Changes to a minibinder against an R3H domain-containing protein

The target was a bacterial R3H domain-containing protein.

Target sequence: MQMSEERRRSGPRRRPDSRRRGHDSPPNSNIRGMISGLEEKLRESIKPESLSRLNFFERKLIHRHFDHSAMYETRTYRNADNFTLYIYPIGNIEKFAREKAQEAVDSGDSVDFPPMGSYERYIVHNTLKDFSGVETASQGEGSERYVQVTSKRFGRGLKRIVRKIRLF

Starting binder sequence: MSEEQRKIQKERLSRLIEKVPEFYKIDEEMEILEEDIKVNLEEGYGLWKYKLRNKKTGEIKEVSGFLDIEKEPVFEK

Modelled complex:
């Protein structure tokens, strides 16, 4: 324990130049592989991925990795002693929402989304608040709850006009 | 939904939202510049947004989140 403090504090000049140490310790290779696998699964998905049995540090690394992107959102939830980390592909959900809203506009009819959790439904509603000519409402209960998008630009007026012409 | 169930849901969301200031050490280290809290009982979620200033450094930080009434959040980010 006894040593010259000045020599130790001044000695590690070569270490700051080492490329192997890095500024941040890299995650262990298991976590890097897990993150790569998550990215692959989420690339085209509108469903979140969930992971359990991760310790606090593993979850922190995943949160940090995905929190830099507007395409993802992460949340951890607890059920008793079980911690579950969710990674939401919000960019894909937003894209999917716009596609379904365009379908509603094109058809002049309503379009139903698949059942979704509360956060996914919020993303759909929030995305479509800025989409011209549609409105959204959640339908159903619990795990069956889903968003319905309806064209409002021409929905009521157009459908009523078309219906009258057909009847007469 | 029954009035009693709406009251229970409101109380649960309120308790979850109250944990957010604790995590960010509001009043201890941070002061609130802006606060926006919205609750949607029909959809079962809460939205929170804070614009915070660090009392010592003056640094401005905006934080926000989503609280699902049916899940217990862990604030660990």
């Amino acid at each position: 324990m006894q040593m010259s403090e000045e020599r130790r504090r001044s000695g590690p000049r070569r270490r700051p130049d080492s490329r192997r140490r890095g500024h941040d310790s890299p995650p262990n290779s298991n976590i890097r592989g897990m993150i790569s696998g998550l990215e692959e699964k989420l690339r085209e998905s509108i469903k979140p991925e969930s992971l359990s049995r991760l310790n606090f540090f593993e979850r922190k690394l995943i949160h940090r990795h995905f929190d830099h992107s507007a395409m993802y959102e992460t949340r951890t939830y607890r059920n008793a002693d079980n911690f579950t980390l969710y990674i939401y592909p919000i960019g894909n959900i937003e894209k999917f929402a716009r596609e379904k809203a365009q379908e509603a506009v094109d058809s002049g009819d309503s379009v139903d989304f698949p059942p979704m959790g509360s956060y996914e439904r919020y993303i759909v509603h929030n995305t479509l608040k800025d989409f011209s000519g549609v409105e959204t409402a959640s339908q159903g209960e619990g795990s069956e709850r889903y968003v319905q998008v309806t064209s409002k630009r021409f929905g009521r007026g157009l459908k009523r006009i078309v219906r009258k012409i057909r009847l007469f | 939904m029954s009035e009693e169930q709406r009251k229970i849901q409101k109380e649960r969301l309120s308790r979850l939202i109250e944990k957010v200031p604790e995590f960010y050490k509001i009043d201890e280290e941070m002061e609130i510049l802006e606060e926006d809290i919205k609750v949607n009982l029909e959809e079962g979620y809460g939205l929170w947004k804070y614009k915070l200033r660090n009392k010592k450094t003056g640094e401005i930080k905006e934080v926000s989140g989503f609280l699902d009434i049916e899940k217990e959040p862990v604030f660990e980010k």

All the structures and binding outcomes that follow were computed, not measured.

1. The starting binder was our first reference. We began with glutamate 43 to alanine, tyrosine 45 to glutamate and glutamate 72 to asparagine. Glu43 had formed salt bridges with target Arg121 and Arg145, Tyr45 had rested on target Tyr122, and Glu72 had held target Arg78 by backbone and charge. The variant's predicted grip was far looser than before. It could not be placed reliably on the target, perhaps because salt bridges and an aromatic contact went together.

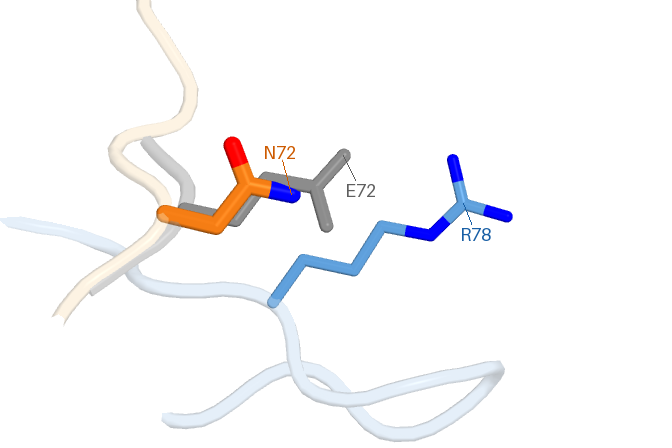
Glutamate 72 to asparagine beside target Arg78, with the old side chain gray, the new one orange and the target blue. Here and below, any dashes link polar atoms that lie close in one sampled model; the text follows the consensus of the predictions, so the two can differ.

2. Next came glutamine 9 to tyrosine in the binder's first helix and lysine 61 to isoleucine in its third strand. Neither old residue had steadily touched the target. Of the reference and this variant, the better predicted binder was the variant, which became the reference. The new residues made no lasting contact either, so the interface did not explain the gain. Isoleucine suits strands and may have steadied the fold.

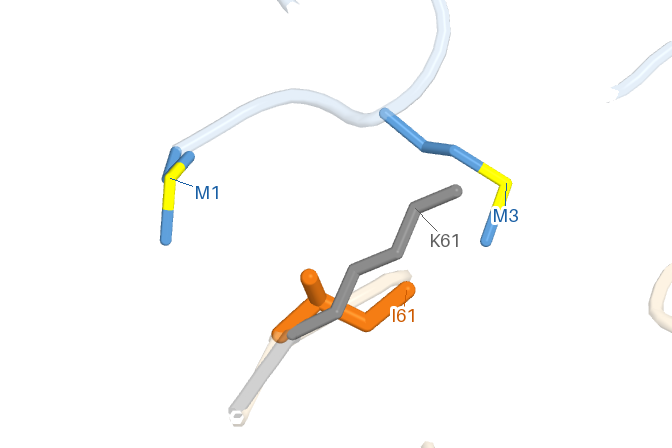
Lysine 61 to isoleucine with target Met1 and Met3, the old binder overlaid on the new pose.

3. We turned to glutamate 62 to isoleucine and glutamate 76 to leucine. Glu62 had no regular partner, whereas Glu76 lay against target Phe56, paired with Arg59 and hydrogen-bonded to His63 and Thr76. With these changes, predicted affinity fell sharply. The binder shifted, and Leu76 touched only target His63. Leucine can supply neither the charge nor the side-chain hydrogen bonds, which probably explained the loss.

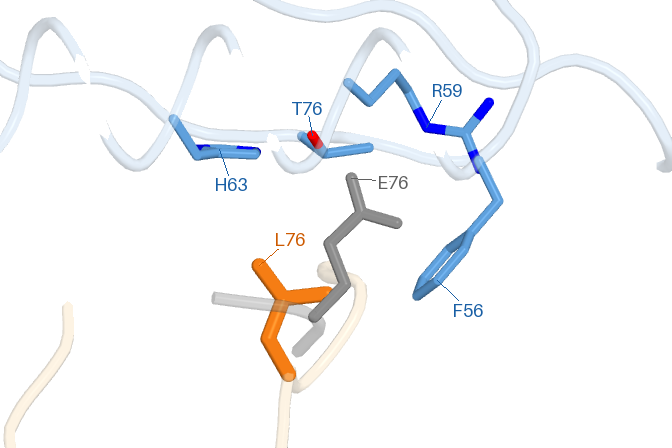
Glutamate 76 to leucine among target Phe56, Arg59, His63 and Thr76.

4. This variant combined proline 21 to lysine in the first helix, lysine 25 to glycine in a loop and tryptophan 48 to tyrosine in the second strand, all sites without steady target contact. The changes enhanced predicted affinity and were carried into the reference. The new residues found no steady partners, though binder Glu43 gained a backbone hydrogen bond to target Arg121. Removing a helical proline may have eased the fold, but no change was tested alone.

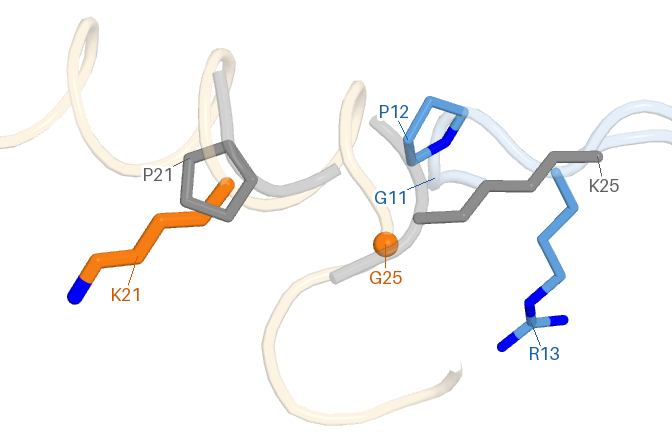
Lysine 25 to glycine and proline 21 to lysine, with target Gly11, Pro12 and Arg13.

5. Then came glutamate 43 to lysine and phenylalanine 66 to leucine. Glu43 had paired with two target arginines, and Phe66, in the third strand, had nestled against target Arg75, Ser118, Tyr119 and Tyr122. The prediction was a large regression from the reference. In a shifted pose, Lys43 lay against target His125 and Leu66 kept only the tyrosines. Charge repulsion and thinner packing could both have contributed.

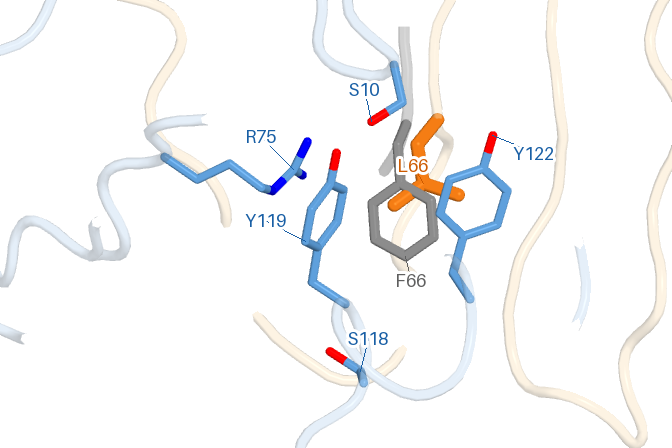
Phenylalanine 66 to leucine, with target Arg75, Ser118, Tyr119 and Tyr122.

6. Here we had glycine 25 to serine, phenylalanine 66 to methionine and aspartate 68 to asparagine. Gly25 had no steady contact, Phe66 covered the patch around the target's tyrosines, and Asp68 hydrogen-bonded to target Ser118. The modelled grip was much looser. The binder moved, Met66 packed against only the tyrosines while making a backbone hydrogen bond to target Arg75, and Asn68 merely grazed target Tyr77 and Ser118. Losing both the ring and the aspartate's bond was a plausible cause.

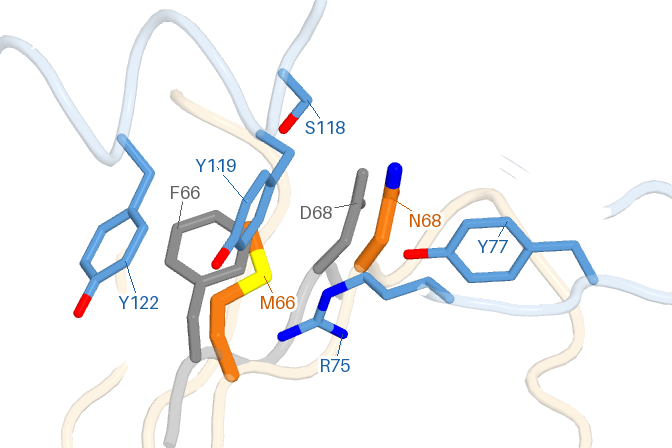
Phenylalanine 66 to methionine and aspartate 68 to asparagine, with target Arg75, Tyr77, Ser118, Tyr119 and Tyr122.

7. Phenylalanine 66 to methionine returned, now with tyrosine 45 to tryptophan. Both old rings had touched target Tyr122. Between reference and variant, the predictions favored the reference. The pose shifted, Trp45 spread over target Arg121, Tyr122 and His125, and Met66 behaved as before. The wider contact at binder position 45 apparently did not repay the packing lost at 66.

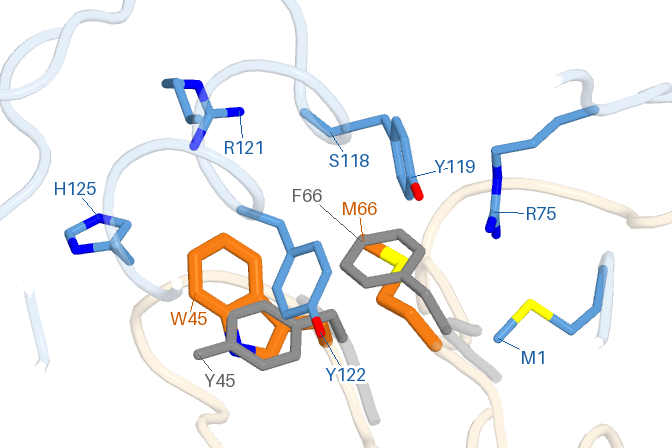
Phenylalanine 66 to methionine and tyrosine 45 to tryptophan, with target Tyr119, Arg121, Tyr122 and His125.

8. The next changes were glutamate 29 to asparagine, aspartate 68 to isoleucine and valine 74 to isoleucine. Glu29 had no steady partner, and Asp68 bonded to target Ser118. Val74 paired backbones with target Thr76 and also touched Tyr77, Arg78 and Phe83. Computed affinity dropped steeply, and no dependable pose emerged. A lost hydrogen bond or crowding at the valine's site might have been responsible.

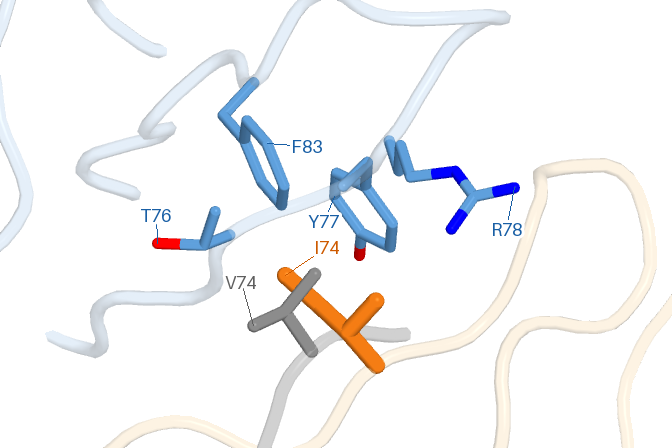
Valine 74 to isoleucine beside target Thr76, Tyr77, Arg78 and Phe83.

9. We moved on to tyrosine 45 to phenylalanine, aspartate 68 to leucine and glutamate 76 to aspartate. The old residues' target partners included Tyr122, Ser118 and Arg59, respectively. The changes greatly reduced predicted affinity. Although the binder shifted, Phe45 still met target Tyr122, and Asp76 kept the salt bridge and side-chain hydrogen bonds. Leu68 lay against target Tyr77 with no bond to Ser118, making it the likeliest culprit.

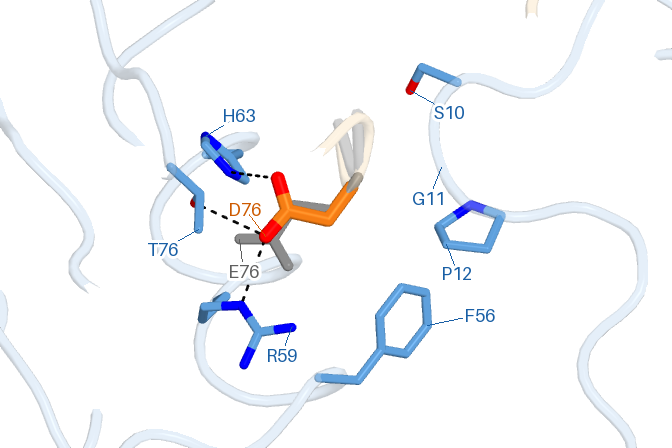
Glutamate 76 to aspartate, with target Phe56, Arg59, His63 and Thr76.

10. Phenylalanine 66 to tryptophan and valine 74 to phenylalanine enlarged two binder residues, one on the target's tyrosine patch and one along its strand at Thr76. The prediction marked a step back from the reference. Trp66 kept the old packing partners, but Phe74 lost target Tyr77 and Arg78, and backbone hydrogen bonds disappeared elsewhere. The added bulk may have seated poorly.

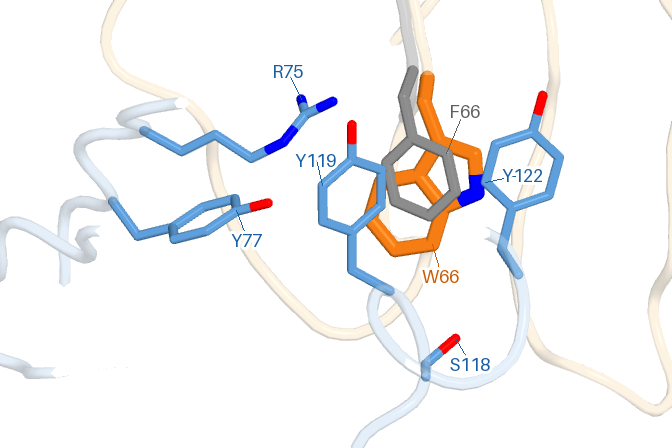
Phenylalanine 66 to tryptophan, with target Arg75, Tyr77, Ser118, Tyr119 and Tyr122.

11. This variant carried phenylalanine 66 to tyrosine, on that same patch, and glutamate 76 to lysine, where the acid had paired with target Arg59. Its predicted hold was looser than the reference's. Tyr66 no longer packed against target Ser118. Lys76 touched target His63 and formed a salt bridge with Asp67, seemingly a poor exchange for the glutamate's network.

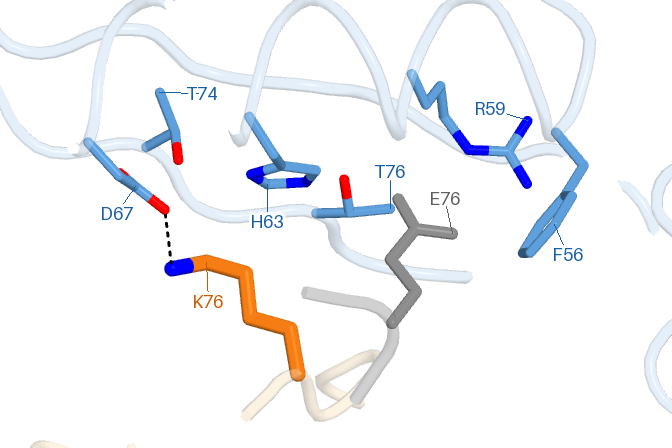
Glutamate 76 to lysine, with target Phe56, Arg59, His63, Asp67, Thr74 and Thr76.

12. Next were glutamate 22 to aspartate and glutamate 42 to asparagine. Glu22 had no steady contact, while Glu42 made a backbone hydrogen bond to target Arg145. Neither design was clearly the better predicted binder, so the reference stayed. Despite a shift in pose, Asn42 kept that bond, presumably because a backbone contact does not need a particular side chain.

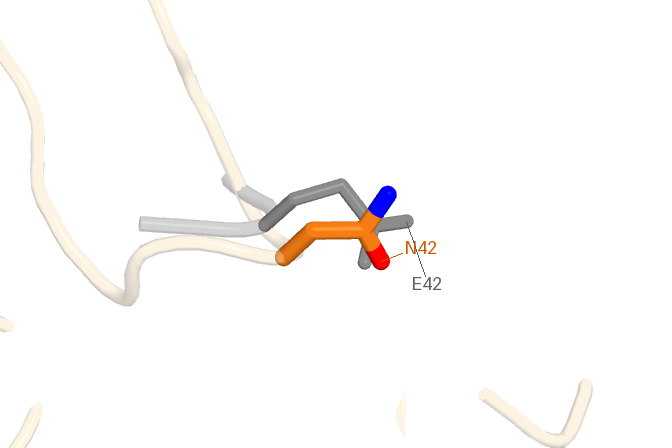
Glutamate 42 to asparagine, with no target residue near enough to draw.

13. We then had glutamate 22 to alanine, glycine 25 to alanine and phenylalanine 66 to leucine. Only Phe66 had steadily touched the target, at the tyrosine patch. With these changes, expected affinity fell. The pose moved, and Leu66 made a backbone hydrogen bond to target Arg75 but packed only against Tyr119 and Tyr122. That again suggested a need for the ring, though losing the loop glycine may also have mattered.

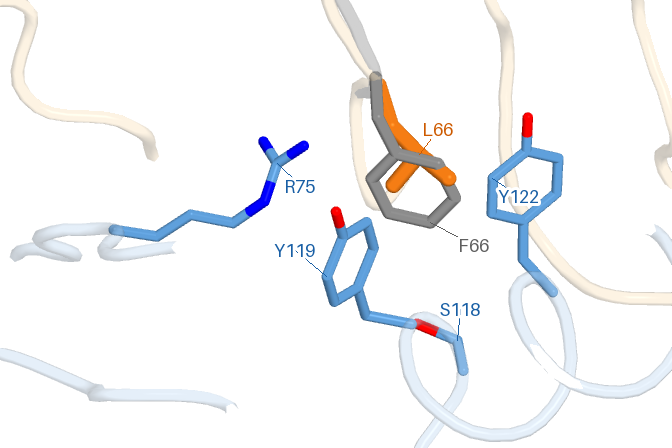
Phenylalanine 66 to leucine beside target Arg75, Ser118, Tyr119 and Tyr122.

14. Lysine 71 to isoleucine and glutamate 76 to glycine both lay in the binder's tail. Lys71 had leaned on target Tyr77, and Glu76 had engaged the cluster around target Arg59. The pair reduced predicted affinity severely. There was no trustworthy pose to inspect, but glycine would remove all the glutamate's side-chain contacts and probably loosen the tail.

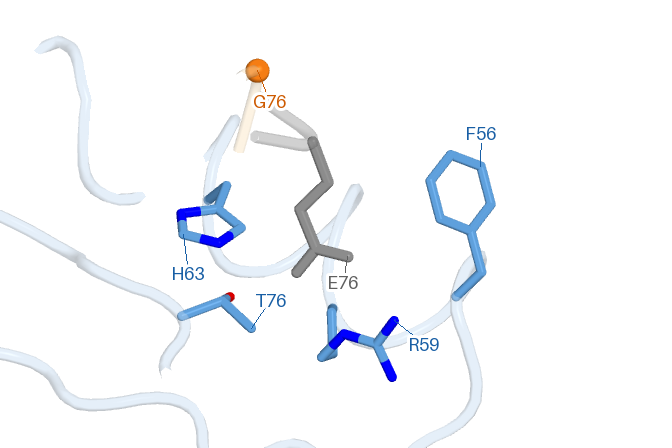
Glutamate 76 to glycine, with target Phe56, Arg59, His63 and Thr76.

15. Here the changes were glutamate 43 to serine, phenylalanine 66 to glutamate and glutamate 76 to leucine. Both old acids had paired with target arginines, and the ring had covered the tyrosine patch. The computed result was a major regression from the reference. The binder's position was uncertain, plausibly because three separate contact sites were disturbed at once.

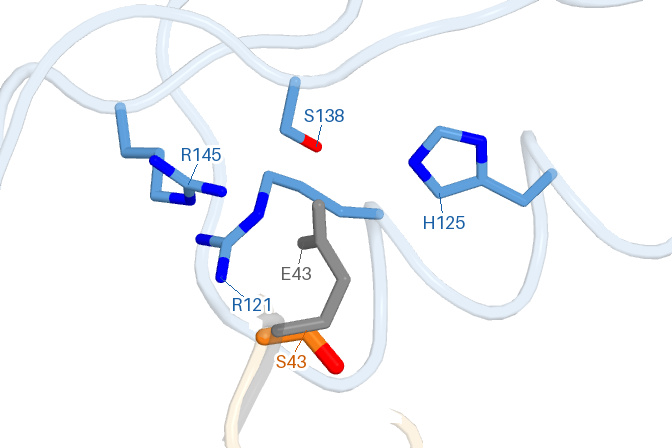
Glutamate 43 to serine with target Arg121, His125, Ser138 and Arg145, the variant overlaid on the earlier pose.

16. This variant brought leucine 47 to phenylalanine, lysine 71 to phenylalanine and lysine 77 to tryptophan. Leu47 had touched target Tyr122, and Lys71 target Tyr77. Lys77 had formed salt bridges with target Asp67 and Glu73 and hydrogen bonds with Thr74. The modelled grip was far weaker. Both phenylalanines kept the old partners, but Trp77 moved toward target Arg59, Thr76 and Leu85, and binder Val74 lost its backbone pairing. Losing the terminal lysine probably unseated the tail.

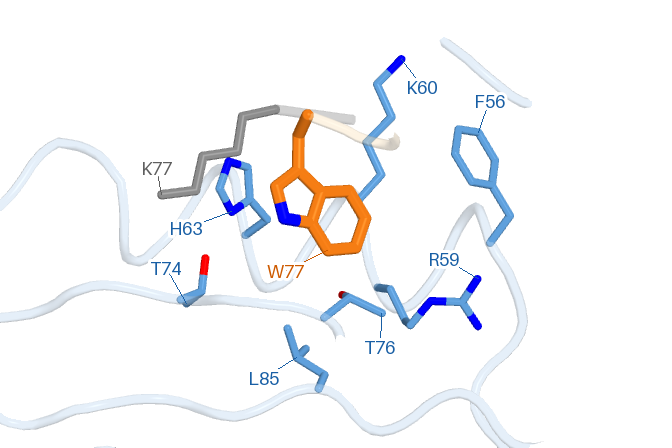
Lysine 77 to tryptophan, with target Arg59, Lys60, His63, Thr74, Thr76 and Leu85.

17. Glutamate 29 to tryptophan, at a site with no steady contact, came with glutamate 76 to aspartate, at the target's Arg59 cluster. Of the two designs, the predictions preferred neither, and the reference stood. Trp29 just brushed target Arg8, while Asp76 retained target Phe56, Arg59, His63 and Thr76. The shorter acid seemed sufficient, which strengthened the suspicion against binder Leu68 in variant 9.

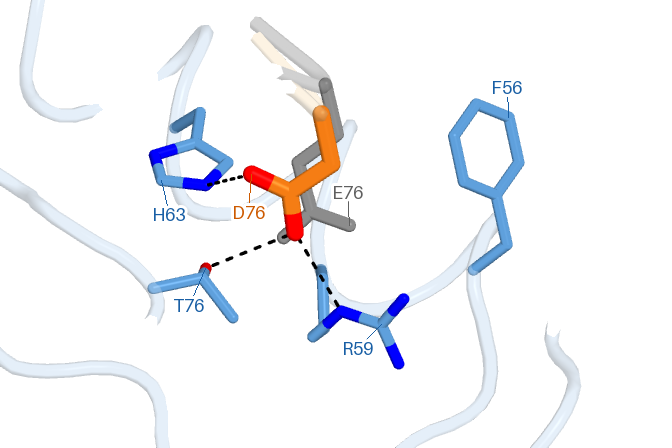
Glutamate 76 to aspartate among target Phe56, Arg59, His63 and Thr76.

18. We came to phenylalanine 23 to methionine, glutamate 72 to tryptophan and glutamate 76 to valine. Phe23 had no steady contact, Glu72 paired backbones with target Arg78, and Glu76 held the target's Arg59 cluster. Predicted affinity fell a long way. Trp72 lost steady contact, and Val76 took over binder Val74's place beside target Thr76. The tail had apparently slipped out of register, perhaps for want of its acidic anchor.

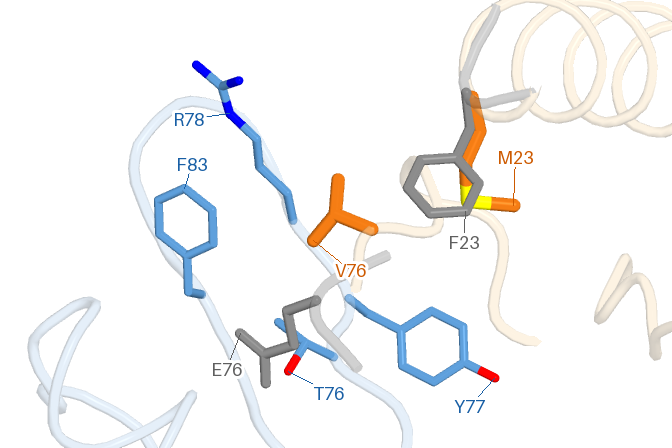
Glutamate 76 to valine and phenylalanine 23 to methionine with target Thr76, Tyr77, Arg78 and Phe83, the old binder overlaid on the new pose.

The best design overall was variant 4, predicted to bind far better than the start, with a confidently modelled interface. It carried glutamine 9 to tyrosine, proline 21 to lysine, lysine 25 to glycine, tryptophan 48 to tyrosine and lysine 61 to isoleucine. None steadily touched the target, so their combined benefit was presumably indirect.

Final binder sequence: MSEEQRKIYKERLSRLIEKVKEFYGIDEEMEILEEDIKVNLEEGYGLYKYKLRNKKTGEIIEVSGFLDIEKEPVFEK

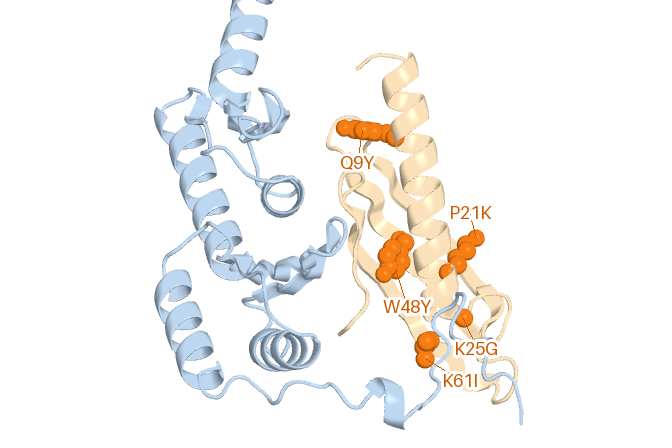
The whole final complex, with the target pale blue, the binder pale orange and the side chains that differ from the start as orange spheres.

So what did this target want? Changes always came in groups, so each preference was an inference. The predictions favored glutamate at binder position 43, facing target Arg121 and Arg145, and aspartate at binder position 68, bonding to target Ser118. They favored binder Phe66 on target Tyr119 and Tyr122, supported by binder Tyr45 and Leu47. Every variant that replaced that phenylalanine fared worse, even with another ring.

In the binder's tail, the predictions favored backbone pairing through positions 72 and 74, with a compact valine at 74. Position 76 called for an acid, either glutamate or aspartate, to meet target Arg59 and His63, and binder position 77 for a lysine to reach target Asp67 and Glu73. The things to avoid were removing or reversing these charges and adding bulky rings to the tail. The predicted gains came from keeping the contact residues and changing the binder elsewhere.